Engineer: What is the target?

Analyst: A Tnp1/En/Spm transposase from a flowering plant, possibly just one domain of it. The binder is a nanobody. All structures and binding effects here are predictions, and none come from measurements.

Engineer: The target sequence is MGREVTISKLAFLQSRDKHVLQLEEQHTDMRSRIKHLESLVHKLIGHHESVNKNSKKKCNLLDFSGSGKIVAEGHWSSSDPVELVHFVPLGLNATRVWVDIPRVPNASLWMPTSELHCIEDAIGTTIAWPSDKVVML

The starting nanobody is QVKLEESGGGLVQAGRSLRLSCAASEHFSSFLDMGWFRQAPGKERESVAVINILRGSTSYADSVKGRFTISRDNAKKTLYLQMNSLKPEDTAVYYCAAETRSPDHKTSWGQGTQVTVSS

Co-folded model of the target and the binder:
């Protein structure tokens, strides 16, 4: 017990100091990301309230299979064929809609992506839907 | 209004590398997807690489897979395109694009940066 610091103990202390620095860097990044997410949440809440107050754009999405069932509630965004939905042109006979409330969360999407497969996946984003299956309120 | 500013383009020899940067005026949490697009003279603008902001997933055009890498630095609000093993056919104006996370949905485009690959 004479020598209080050995090669192994020194390596441990150096590793601890590096670990503390890494945690401080991660903490700073996480705080910045949280602050930005809080700002986004405030924007989304205000945006949602604005969309809810604009009843001219509220719509229901009907099941594209023809069942007549409402699979989601949302807001109309565009019917311009050259506008983009996740960087893909909307195309003819399609409407870009923002999905607010799932009614049938596991209903399939008309134009699925690698990220979006069902109505539940599309909450808070835009999707393309057949124009004759978008019912304006 | 979202502003996107590309940089890092220039003249480069085939086989070399170049990294493009795109500085955004807003935090990336304001976007759905971001991506790099390019347009060569006489050709239509084509997708090069796309990243989904929330999930972090990426996709690439077949012509650039294995050579190009899209990445981002959230703190710097900067999107990157690392372009390795450049070929003359990669010569184009490269554009950064972002889709706004809102029901009003807008695609914002940068002004573009020229990449010229000499043989």

Where does it sit, numbering each chain sequentially?

Analyst: Over the target's loop residues L84, H86, F87 and E115 and strand residues S77, R96, W98, T125 and T126, with further contacts from L40 to V51.

Engineer: Is P103K, in CDR3, a predicted improvement or regression in binding?

Analyst: A regression. Proline rests against the target's H47, V51 and W98, and its backbone hydrogen-bonds to S77. Lysine gives all that up and only grazes the target's S50. The starting design remains the parent.

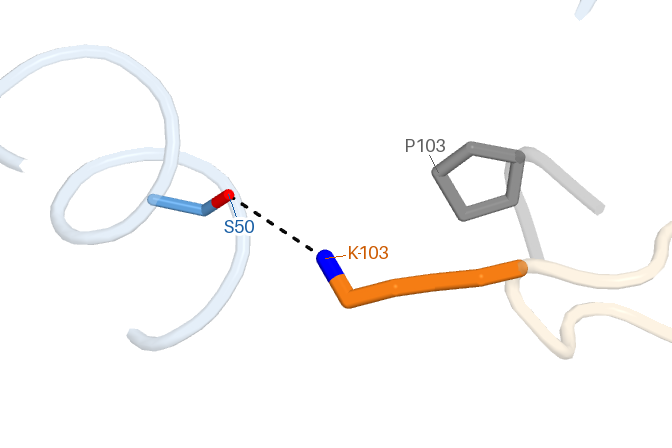
P103K near the target's S50, with the old binder overlaid on the new pose, the old side chain gray, the new one orange and target residues blue. In every panel, a dashed line is a polar contact in that particular model; only those that persist from model to model count as bonds in the text.

Engineer: True or false: P103Q is predicted to favor binding.

Analyst: False; it is expected to disfavor binding. Glutamine loses the same contacts and merely brushes the target's S77, while the binder's H105 loses its hydrogen bond to the target's T126. A flexible side chain may hold this loop less well than proline does.

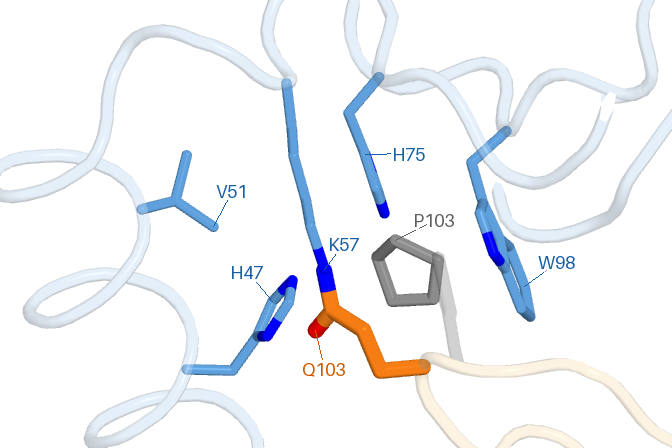
P103Q with the target's H47, V51, H75 and W98.

Engineer: Is the H105P variant, also in CDR3, predicted to bind more strongly?

Analyst: Yes, and it becomes the parent. Proline still lies against the target's R96 and T126 but drops histidine's hydrogen bonds to them, and the binder's E99 and R101 lose contacts too. However, the binder's D104 gains a salt bridge with R96, despite nearing the target's like-charged E83. Proline restricts the backbone and may set up that pairing.

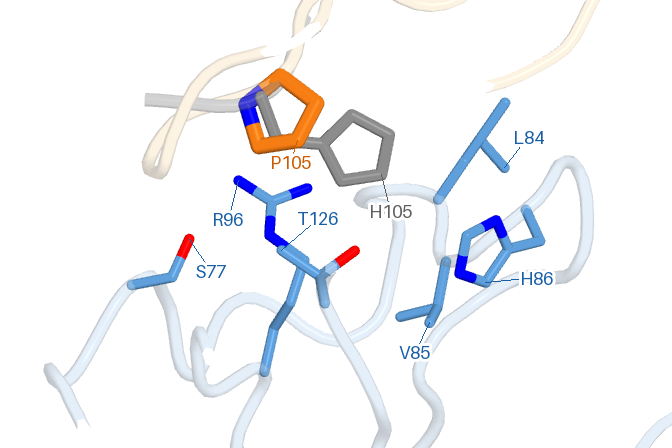
H105P with the target's R96 and T126.

Engineer: In CDR1, is S29D a predicted improvement or regression?

Analyst: Neither; it performs on par, so the parent stays. Serine has no stable contact in this parent, while aspartate meets the target's H36 and forms a salt bridge with K43. That pairing may only repay the cost of taking the charges out of water.

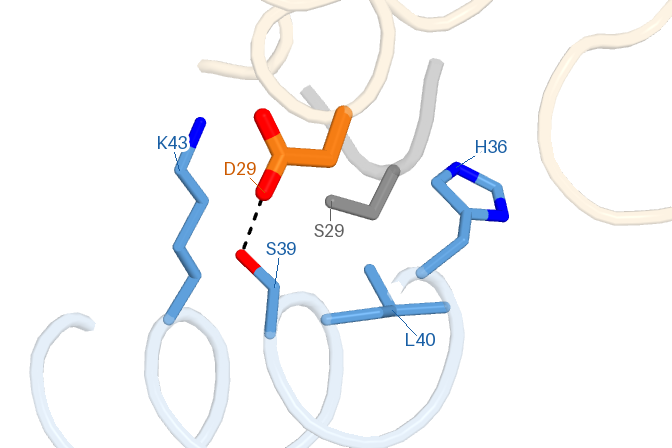
S29D with the target's H36, L40 and K43.

Engineer: True or false: R101I, in CDR3, is expected to favor binding.

Analyst: False; predicted binding is much weaker. Arginine only skims the target's W98 and G124, whereas isoleucine settles against L40 and K43. The binder's R55 gains a salt bridge with the target's E115, but the binder's L32 leaves the target's T125. These shifts don't readily explain so large a drop.

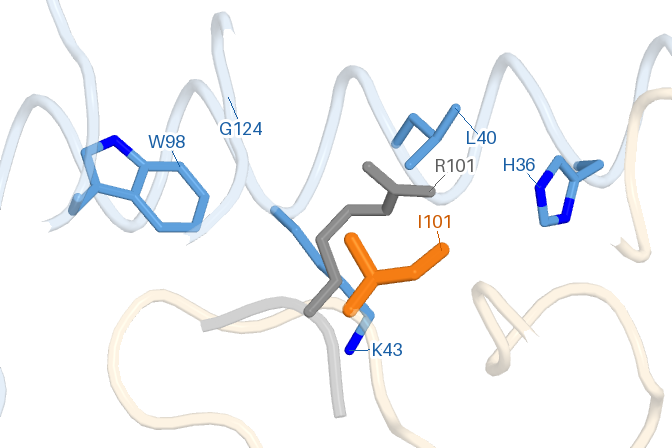
R101I with the target's L40, K43, W98 and G124.

Engineer: Is the V50A variant, in CDR2, predicted to bind more strongly?

Analyst: No, it appears to bind more weakly. Both residues touch the target's F87, but the smaller alanine probably covers less of that hydrophobic ring. The binder's L32 also loses the target's T125, though P105 gains a backbone hydrogen bond to the target's R96.

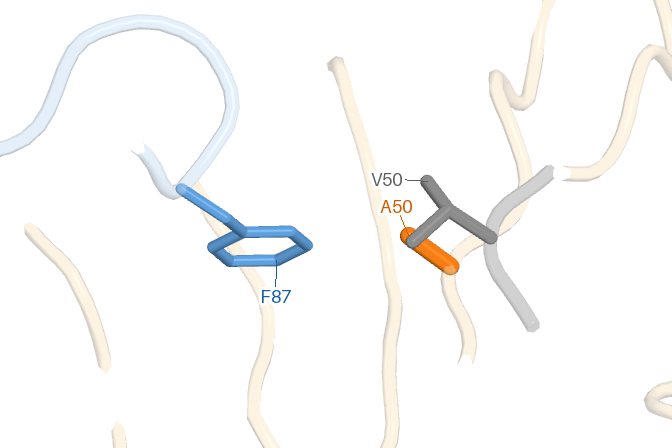
V50A with the target's F87.

Engineer: With P105 in the parent, is P103K a predicted improvement or regression?

Analyst: An improvement, and it is carried forward. Lysine keeps proline's contact with the target's W98 and backbone hydrogen bond to S77. It adds contacts with H47 and H75, a hydrogen bond to H47 and a salt bridge with D100. Only H105P separates this from the earlier lysine variant, so P105 may supply a loop shape that lets lysine reach these partners.

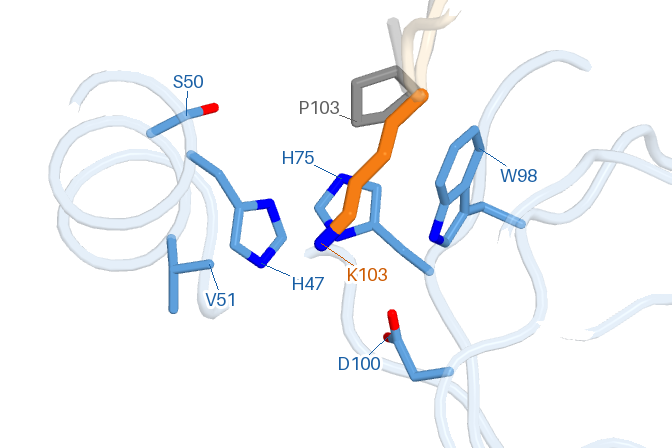
P103K with the target's H47, H75, W98 and D100.

Engineer: True or false: T107F, in CDR3, is predicted to favor binding.

Analyst: False; it is expected to disfavor binding strongly. Threonine nestles against the target's L84 and F87. With phenylalanine, no reliable placement of the binder emerges. The ring may be too bulky, but there are no trustworthy contacts to confirm that.

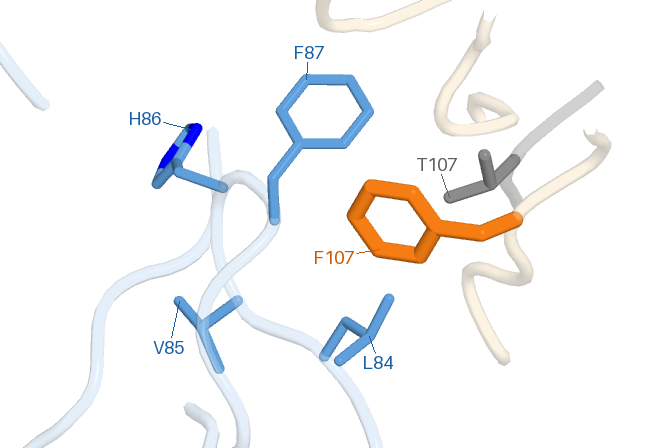
T107F with the target's L84, V85, H86 and F87.

Engineer: Is the D104P variant predicted to bind more strongly?

Analyst: No, much more weakly. Proline removes the like-charge approach to the target's E83 but also the salt bridge to R96, and makes only glancing contact with S77, S78 and E83. The binder's E99 picks up R96 but leaves F87, and the binder's K103 loses H75 and S77. A second adjacent proline probably distorts the loop.

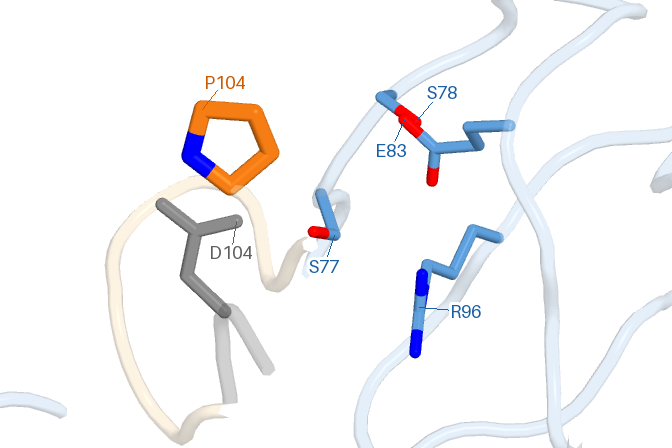
D104P with the target's S77, S78, E83 and R96.

Engineer: In CDR2, is S59R a predicted improvement or regression?

Analyst: Neither; it is comparable and isn't kept. Serine sits lightly beside the target's S114 and E115. Arginine reaches the backbone of the target's H86 with a hydrogen bond, whose benefit may be offset by immobilizing a long side chain.

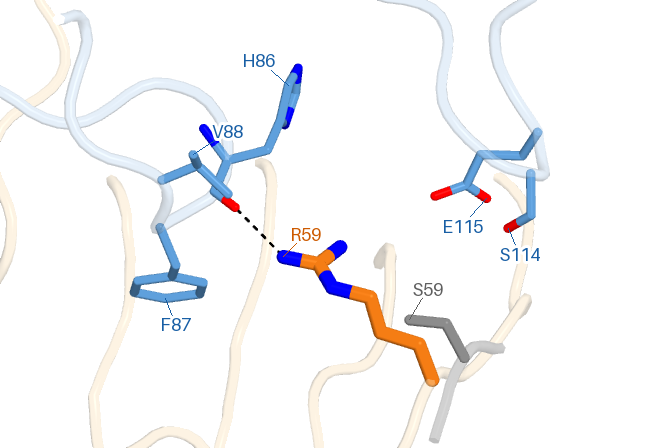
S59R with the target's H86, S114 and E115.

Engineer: True or false: K103L is expected to favor binding.

Analyst: False; predicted binding falls sharply. Leucine makes backbone hydrogen bonds to the target's S77 and W98, but loses lysine's side-chain contacts with H47, H75, W98 and D100. New contacts from the binder's P105 and K106 apparently don't compensate.

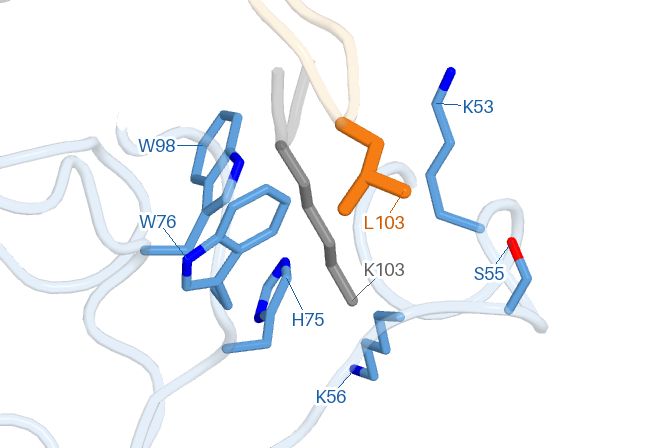
K103L with the target's H75, W76 and W98, the old binder overlaid on the new pose.

Engineer: Is the D33Y variant, in CDR1, predicted to bind more strongly?

Analyst: Yes, and it is the new parent. Aspartate touches the target's H86 and F87 and hydrogen-bonds to H86. Tyrosine touches both and extends to E115, hydrogen-bonding there instead, while the binder's E99 gains a hydrogen bond to H86. A ring with a hydroxyl tip seems to suit aromatic residues lying beside an acid.

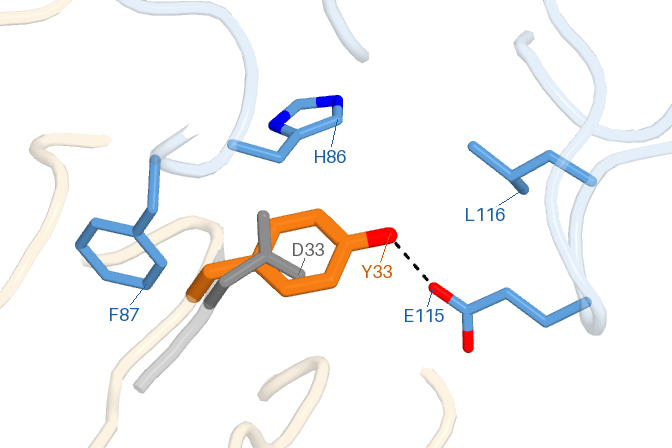
D33Y with the target's H86, F87 and E115.

Engineer: Is Y33H a predicted improvement or regression?

Analyst: A regression. Histidine keeps the target's H86 and F87 and the hydrogen bond to E115, but no longer lies snugly against E115. The binder's S57 also loses its packing there, and K103 loses its salt bridge to the target's D100. Tyrosine's size probably matters beyond its hydrogen bond.

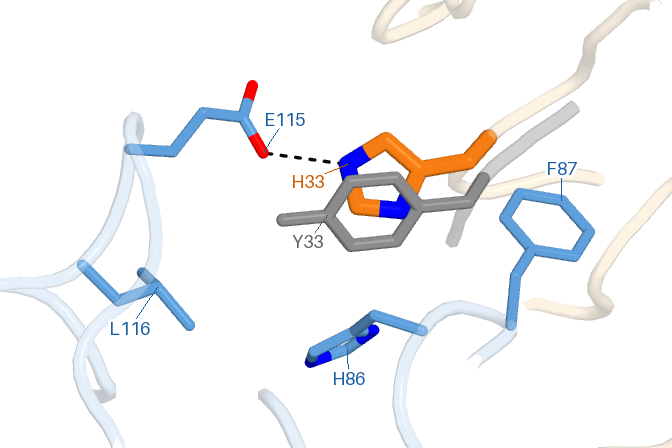
Y33H with the target's H86, F87 and E115.

Engineer: True or false: E99Y, in CDR3, is predicted to favor binding.

Analyst: False; it is expected to be far worse. Glutamate hydrogen-bonds to both the backbone and side chain of the target's H86 and rests against H86 and F87. The tyrosine variant has no dependable modelled pose, plausibly because the ring crowds the site and can't reproduce those bonds.

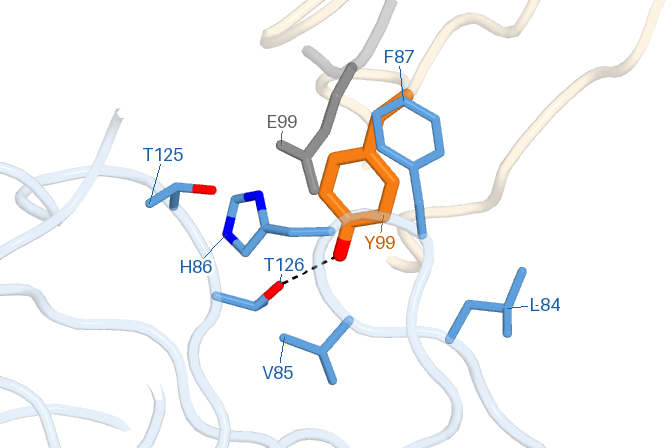
E99Y with the target's H86, F87, T125 and T126.

Engineer: Is the K103I variant predicted to bind more strongly?

Analyst: No, it appears comparable, so lysine stays. Isoleucine loses the salt bridge to the target's D100 but keeps H75, W98 and the backbone bond to S77, and adds N54. Leucine, in an earlier parent, lost the packing against H75 and W98, which suggests that it matters more than charge.

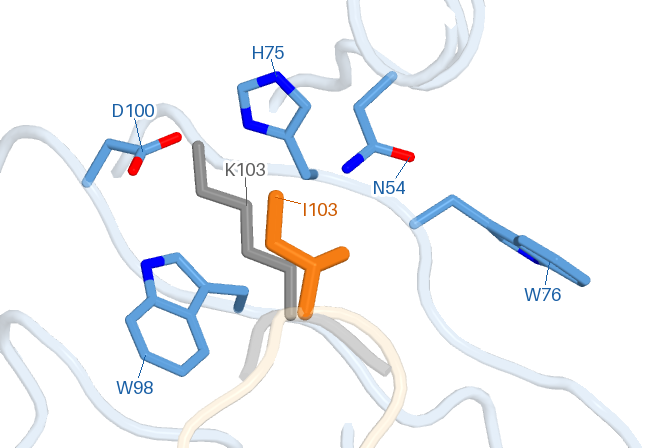
K103I with the target's N54, H75, W98 and D100.

Engineer: Which design is best overall?

Analyst: The one carrying H105P, P103K and D33Y. It is predicted to bind far better than the start, with a confidently modelled interface.

Its sequence is QVKLEESGGGLVQAGRSLRLSCAASEHFSSFLYMGWFRQAPGKERESVAVINILRGSTSYADSVKGRFTISRDNAKKTLYLQMNSLKPEDTAVYYCAAETRSKDPKTSWGQGTQVTVSS

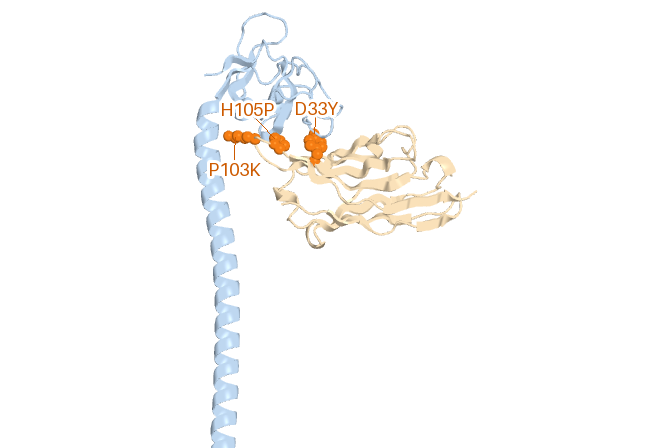
The final complex, with the target pale blue, the binder pale orange and side chains that differ from the start as orange spheres.

Engineer: What does this target want from a binder?

Analyst: Around the target's H86 and F87, the predictions favor tyrosine at binder position 33, reaching E115, glutamate at 99 for hydrogen bonding, valine over alanine at 50, and compact threonine at 107. Along the target's strands, they favor proline at 105 and aspartate at 104, paired with R96. With that loop in place, position 103 needs a side chain that lies against the target's H75 and W98, as lysine and isoleucine do.

They argue against bulky rings at 99 or 107, histidine at 33, proline at 104, leucine at 103 and isoleucine in place of R101. Extra polar contacts from 29 or 59 bring no predicted gain.